Engineer: The target is the divalent-cation tolerance protein CutA, from Pseudomonadota.

Target sequence: MSNYKLLYITCGSKLEANKIGKFLVKNKLAACTNIIPNIQSIFKWNNKVKSSKEYILIGKTQKKNIKKIIKSVKSQHSYDCPCILFFNIHSGSNTFLKWISNNS

Starting minibinder: NESAEAKIRRLKREVEAAMRAVLRARDDDAFQERSNALYDALYDYGQALLKTGGGREKLAEIARYLFREARKLKGKDRRKMLKRLRMAFEFLAQ

Backbone model:
Amino acid sequence: MSNYKLLYITCGSKLEANKIGKFLVKNKLAACTNIIPNIQSIFKWNNKVKSSKEYILIGKTQKKNIKKIIKSVKSQHSYDCPCILFFNIHSGSNTFLKWISNNS
Amino acid sequence: NESAEAKIRRLKREVEAAMRAVLRARDDDAFQERSNALYDALYDYGQALLKTGGGREKLAEIARYLFREARKLKGKDRRKMLKRLRMAFEFLAQ
């Protein structure tokens, strides 16, 4: 597994995605973040299939930041059980991976 | 073609309408969905205000309105909304 991680967070509002995204970059917990707006989330709640509008916050970061990201995002996220996932970045361009290292 | 001033007035009305919809929510699902719509509207208004002179004063005005209206909520809904609004305005005022 590489040192580089792709961060995946779902947010209930545009405000939340922007607030958390800027927080992560400002604190060098992610080198950069992206927001995918207006997604449709489909999930089961109380044995019923429900749908809602949400936002995906993507981040590029390093393994060393995982624990701090989870703790700080949980503390400010509006959901009691927020989606906070990390995917392994198997490979990428060397110059961009170095940039992630220098900025996170 | 909407003027910057007309856009500001429209976005303010959308924040106010979204807040009224929150106050009418009758269950937790409606409260959460309408609260998120309020935060979307508030973000759009805040971003538009950054592009105008006097935006800080208008931000304070909508904050006073939203905090006053949020105090009409009961129990856990009131506590949650007041907390989320404080966080939102700390962010928007930066």

Analyst: All structures and outcomes here come from computer prediction, and real binding may differ.

Engineer: The first step combines L42I, Y43M and R84T. Binder Leu42 grazes target Leu15, while Tyr43 rests against target Lys14, Leu15 and Asn18, hydrogen-bonding to the last. Binder Arg84 reaches target Glu16, Gln76 and Ser78. What happens?

Analyst: It scores far below the start, with no reliable pose. Losing polar contacts on two binder helices at once may be responsible, but no single change can be blamed.

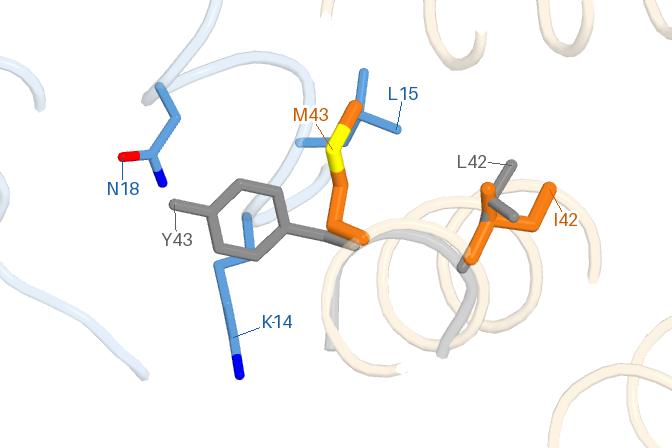
Y43M and L42I overlaid on the earlier pose near target Lys14, Leu15 and Asn18, with old side chains gray, new ones orange and target residues blue. Here and below, any dashes link polar atoms that lie close in one sampled model; some don't hold up in repeat predictions, and the text doesn't count them.

Engineer: What about R24K, Y39F and T52A? Of these binder residues, only Tyr39 steadily touches the target, at Ser13.

Analyst: This scores above the start, so all three changes enter the current lead. Binder Phe39 and Leu92 now pack against target Leu15. Binder Lys80 gains a salt bridge to target Asp80, while Arg84 loses its bridge to target Glu16. Dropping the hydroxyl plausibly suits a hydrophobic neighbour, though Y39F isn't tested alone.

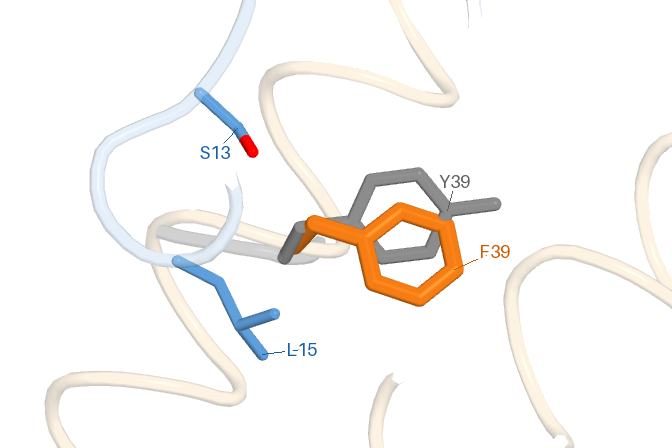
Y39F beside target Ser13 and Leu15.

Engineer: Next is D40N. Binder Asp40 sits against target Ser13, hydrogen-bonds to Tyr55 and the Lys14 backbone, and pairs with Lys53.

Analyst: It scores level with the current lead and isn't kept. Asn40 holds the packing and the backbone bond but loses the salt bridge and the Tyr55 bond, suggesting the charge is dispensable.

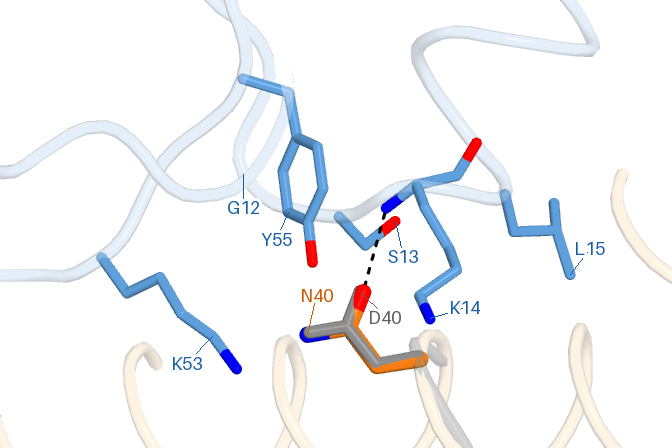
D40N among target Ser13, Lys14, Lys53 and Tyr55.

Engineer: And F91H? Binder Phe91, on helix 4, lies across target Leu15, Asn18, Lys19 and Lys22.

Analyst: That scores below the current lead. His91 hydrogen-bonds to Asn18 and still touches Lys19, but loses Leu15 and Lys22. This face of the target helix probably prefers a nonpolar ring, which can cover the leucine and the lysines' carbon chains.

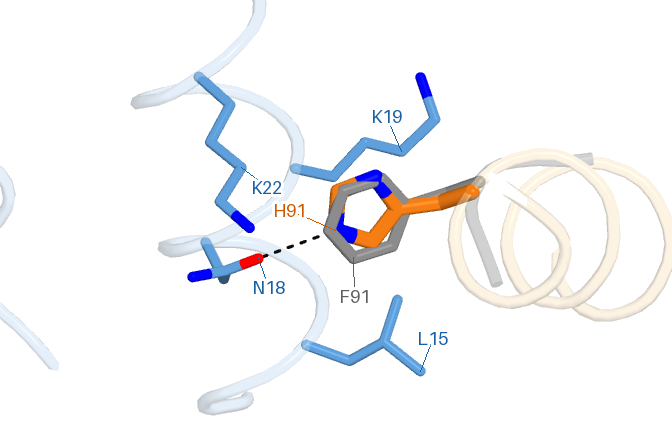
F91H facing target Leu15, Asn18, Lys19 and Lys22.

Engineer: Y43D replaces the binder tyrosine that spans target Lys14, Leu15 and Asn18. How does it fare?

Analyst: It scores far below the current lead. Asp43 still touches Lys14 and Leu15, even forming a salt bridge with the lysine, but no longer reaches Asn18. An exposed charge pair apparently cannot replace the ring's surface and reach.

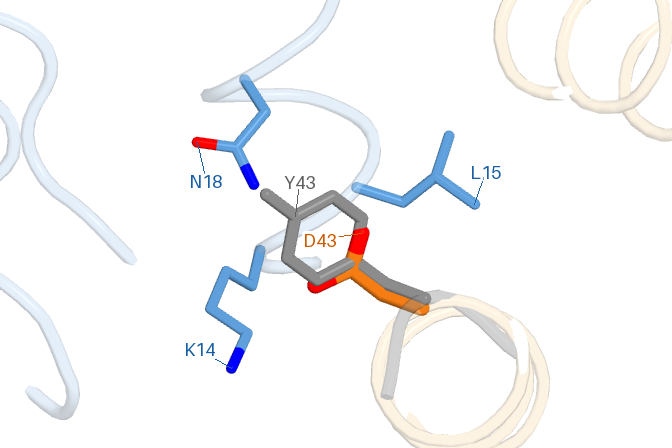
Y43D near target Lys14, Leu15 and Asn18.

Engineer: What about F39L, where the binder's ring on helix 2 meets target Leu15?

Analyst: The variant scores far below the current lead. Leu39 only brushes target Ser13 and Leu15, and binder Lys80 loses its bridge to target Asp80. Hydrophobicity alone seems insufficient, and the smaller side chain may leave a gap.

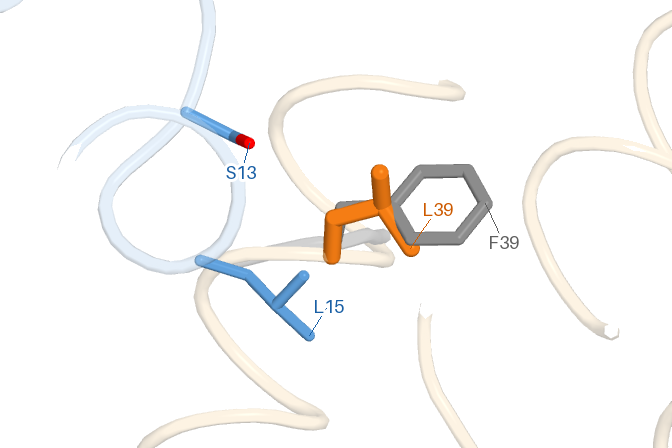
F39L beside target Ser13 and Leu15.

Engineer: Now F39H, L42Y and K83I together. Binder Phe39 and Leu42 both pack against target Leu15, and Lys83 skims target Ser75.

Analyst: Together they score below the current lead. His39 keeps its Leu15 contact, Tyr42 hardly makes one, and Ile83 has no steady partner. More polar surroundings may suit Leu15 poorly, but the effects can't be separated.

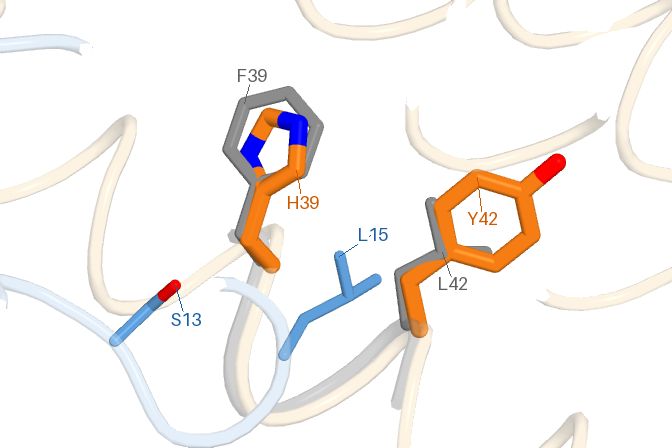
F39H and L42Y near target Ser13 and Leu15.

Engineer: L92V alters another binder residue that touches target Leu15. What follows?

Analyst: It scores below the current lead. Val92 makes no lasting target contact, probably because it is a carbon too short to reach the leucine.

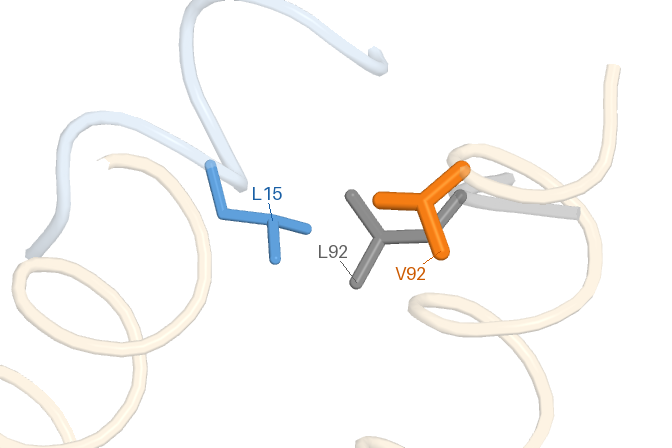
L92V near target Leu15.

Engineer: And R84Q? In the current lead, binder Arg84 just rests against target Ser78.

Analyst: This one scores above the current lead and takes its place. Gln84 keeps the Ser78 contact and hydrogen-bonds to the target's Gln76 backbone. The arginine had already lost its salt bridge, so a shorter, neutral donor may fit better.

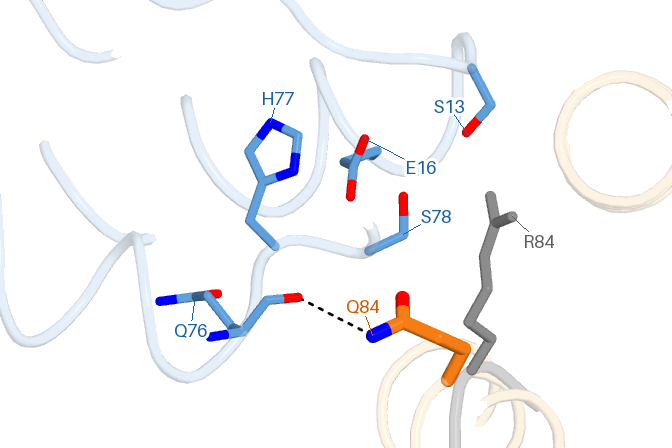
R84Q near target Glu16, Gln76 and Ser78.

Engineer: How about Y43E, again replacing the binder ring against target Lys14, Leu15 and Asn18?

Analyst: It scores below the current lead. Glu43 touches Lys14 and Leu15 and keeps the Asn18 hydrogen bond, but doesn't pack against Asn18. Binder Asp29 also stops packing against target Lys50. The hydrogen bond alone seems unable to stand in for the ring.

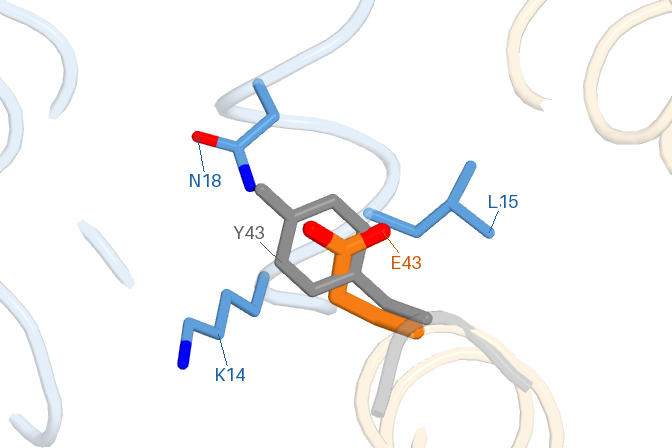
Y43E facing target Lys14, Leu15 and Asn18.

Engineer: Next comes N36Y. Binder Asn36 sits against Gly12 in a target loop and hydrogen-bonds to target Tyr79.

Analyst: The result scores far below the current lead. Tyr36 touches target Gly12, Ser13, Ser78 and Tyr79, and bonds to Ser78 instead. Yet binder Asp29, Gln32 and Lys80 lose contacts with target Lys50, Tyr79 and Asp80, respectively. The bulky ring may wedge the surrounding surfaces apart.

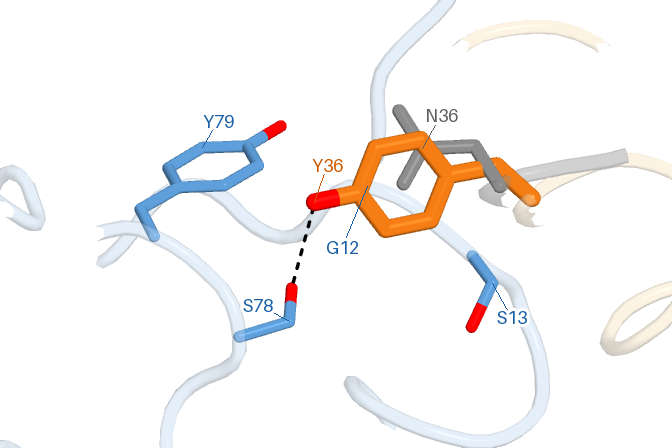
N36Y among target Gly12, Ser13, Ser78 and Tyr79.

Engineer: What does K83H do? Binder Lys83 now hydrogen-bonds to the backbone of target Ser75.

Analyst: It scores about even with the current lead, so the lysine stays. His83 makes the same bond, suggesting either donor will serve.

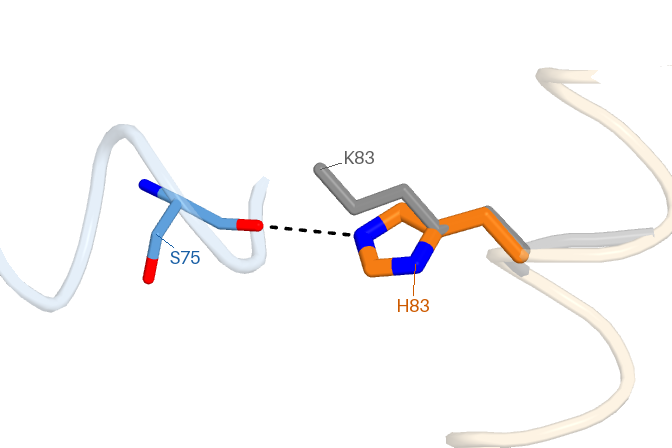
K83H beside target Ser75.

Engineer: Take D29H, Q32N and Y43N. Binder Asp29 touches target Trp45 and pairs with Lys50, binder Gln32 leans on target Tyr79, and binder Tyr43 covers target Lys14, Leu15 and Asn18.

Analyst: The combination scores below the current lead. His29 touches target Phe43, Trp45 and Lys50 without a salt bridge, and Asn32 loses its contact. Asn43 keeps the Asn18 bond but doesn't pack there, while binder Phe91 slips off target Leu15. Any of these losses could contribute.

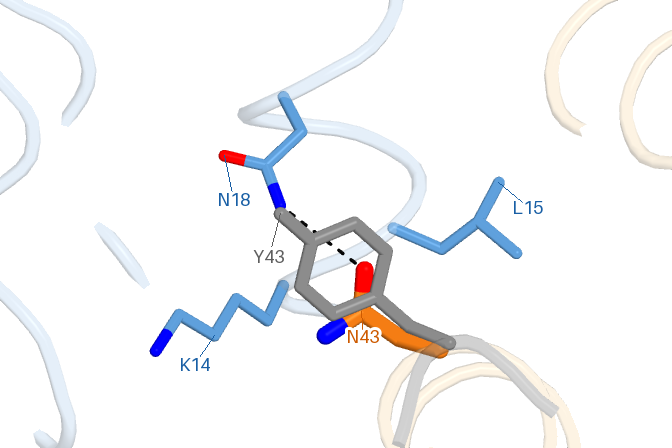
Y43N near target Lys14, Leu15 and Asn18.

Engineer: Now Y43D, Q84I and F91Y. The binder's two rings share target Leu15 and Asn18, and its Gln84 bonds to the target's Gln76 backbone.

Analyst: That scores far below the current lead, and no dependable pose emerges. Y43D alone was already very costly, so this says little about the other two changes.

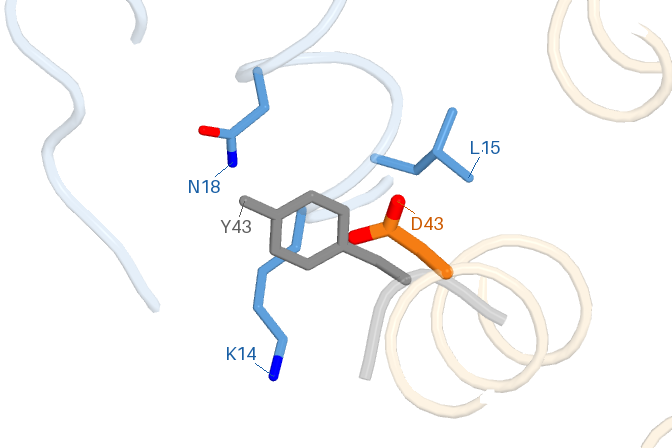
Y43D overlaid on the earlier pose, with target Lys14, Leu15 and Asn18.

Engineer: And Q84F alone, replacing the binder glutamine that touches target Ser78 and bonds to the Gln76 backbone?

Analyst: It scores far below the current lead, leaving the binder's placement uncertain. Phenylalanine's side chain cannot donate that hydrogen bond, and its rigid ring may crowd this polar site.

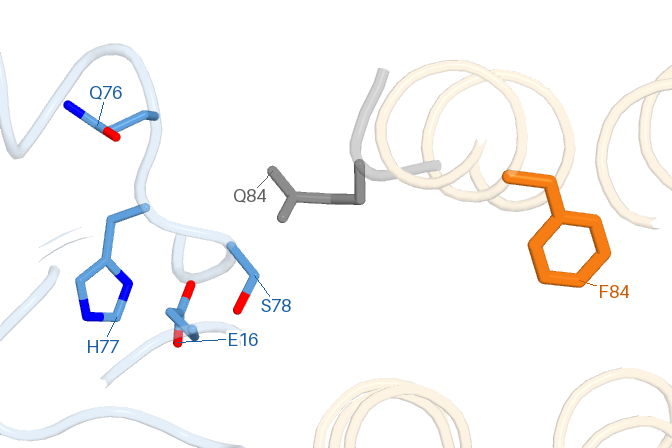
Q84F overlaid on the earlier pose near target Gln76, His77 and Ser78.

Engineer: What about D29T, N36F and D44Y? Binder Asp29 and Asp44 form salt bridges with target Lys50 and Lys14, and binder Asn36 meets target Gly12 and Tyr79.

Analyst: These score far below the current lead. Thr29 scarcely reaches Lys50, Tyr44 merely rests on Lys14, and Phe36 keeps both neighbours without the Tyr79 hydrogen bond. Binder Gln32, Lys80 and Gln84 lose contacts too. That resembles N36Y, though the missing salt bridges may also matter.

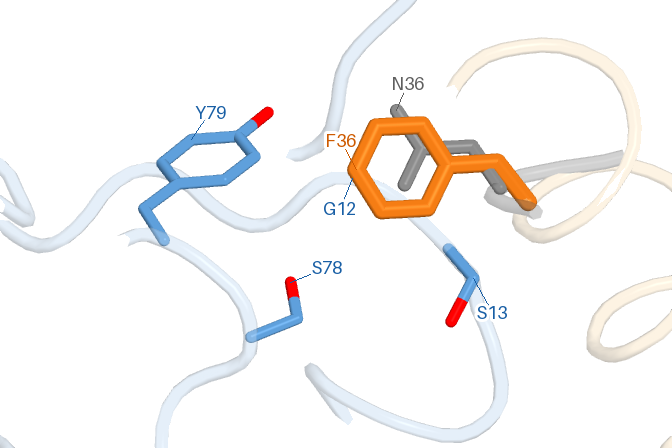
N36F among target Gly12, Ser13, Ser78 and Tyr79.

Engineer: Then A37R. Binder Ala37, on helix 2, has no steady contact with the target.

Analyst: It scores above the current lead and is carried forward. Arg37 hydrogen-bonds to the backbone of target Gly12 and lies along target Lys53. Those gains apparently outweigh the nearby like charge and the loss of binder Asp29's packing against target Lys50.

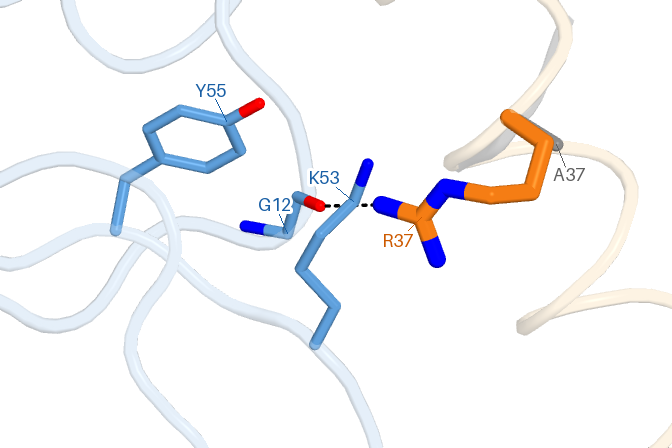
A37R near target Gly12, Lys53 and Tyr55.

Engineer: And E33I, Y43R and D44N? Binder Glu33 grazes target Ser52, binder Tyr43 spans target Lys14, Leu15 and Asn18, and binder Asp44 pairs with that lysine.

Analyst: The set scores far below the current lead, without a trustworthy pose. Removing an acid and adding a positive charge beside Lys14 could cause repulsion, but the tyrosine is lost too and no change is isolated.

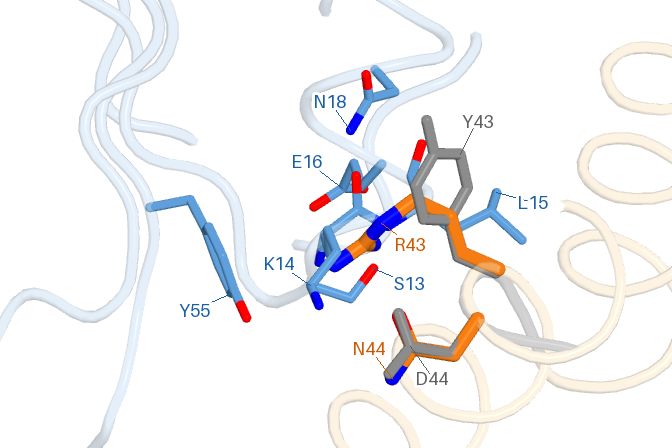
Y43R and D44N overlaid on the earlier pose near target Lys14, Leu15 and Asn18.

Engineer: Which design comes out best overall?

Analyst: The one carrying R24K, A37R, Y39F, T52A and R84Q. It scores far above the start, with a confidently predicted interface.

Final sequence: NESAEAKIRRLKREVEAAMRAVLKARDDDAFQERSNRLFDALYDYGQALLKAGGGREKLAEIARYLFREARKLKGKDRRKMLKQLRMAFEFLAQ

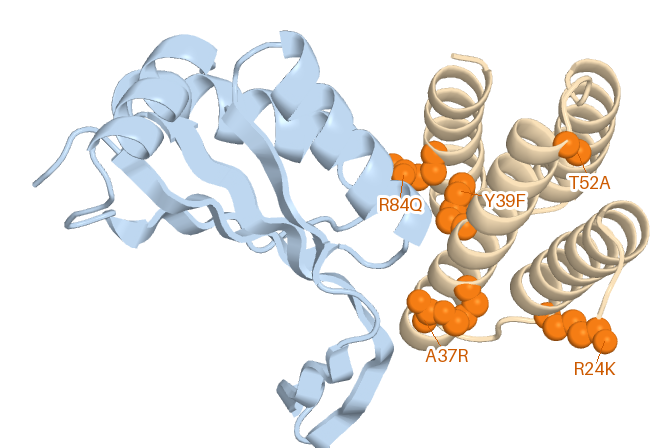
The final complex, with the target pale blue, the binder pale orange and side chains that differ from the start as orange spheres.

Engineer: So what does this target want from a binder?

Analyst: The predictions favor a hydrophobic cluster around target Leu15, built from binder Phe39, Leu42, Tyr43, Ala88, Phe91 and Leu92, with Met87 alongside on target Lys19 and Gln76. Size and shape matter: phenylalanine at binder positions 39 and 91, a full-length leucine at 92, and tyrosine at 43 to both cover and hydrogen-bond to target Asn18.

Around that cluster, they favor polar side chains. Binder Asn36 bonds to target Tyr79, while Arg37 and Gln84 reach the target backbone at Gly12 and Gln76. Binder position 40 accepts aspartate or asparagine, and 83 accepts lysine or histidine. Binder Asp29 and Asp44 pair with target lysines, though their individual value is untested.

The predictions disfavor acids at binder position 43, smaller or more polar replacements around target Leu15, and aromatic rings at binder positions 36 and 84. A new contact seems to help only when it doesn't cost more important ones nearby.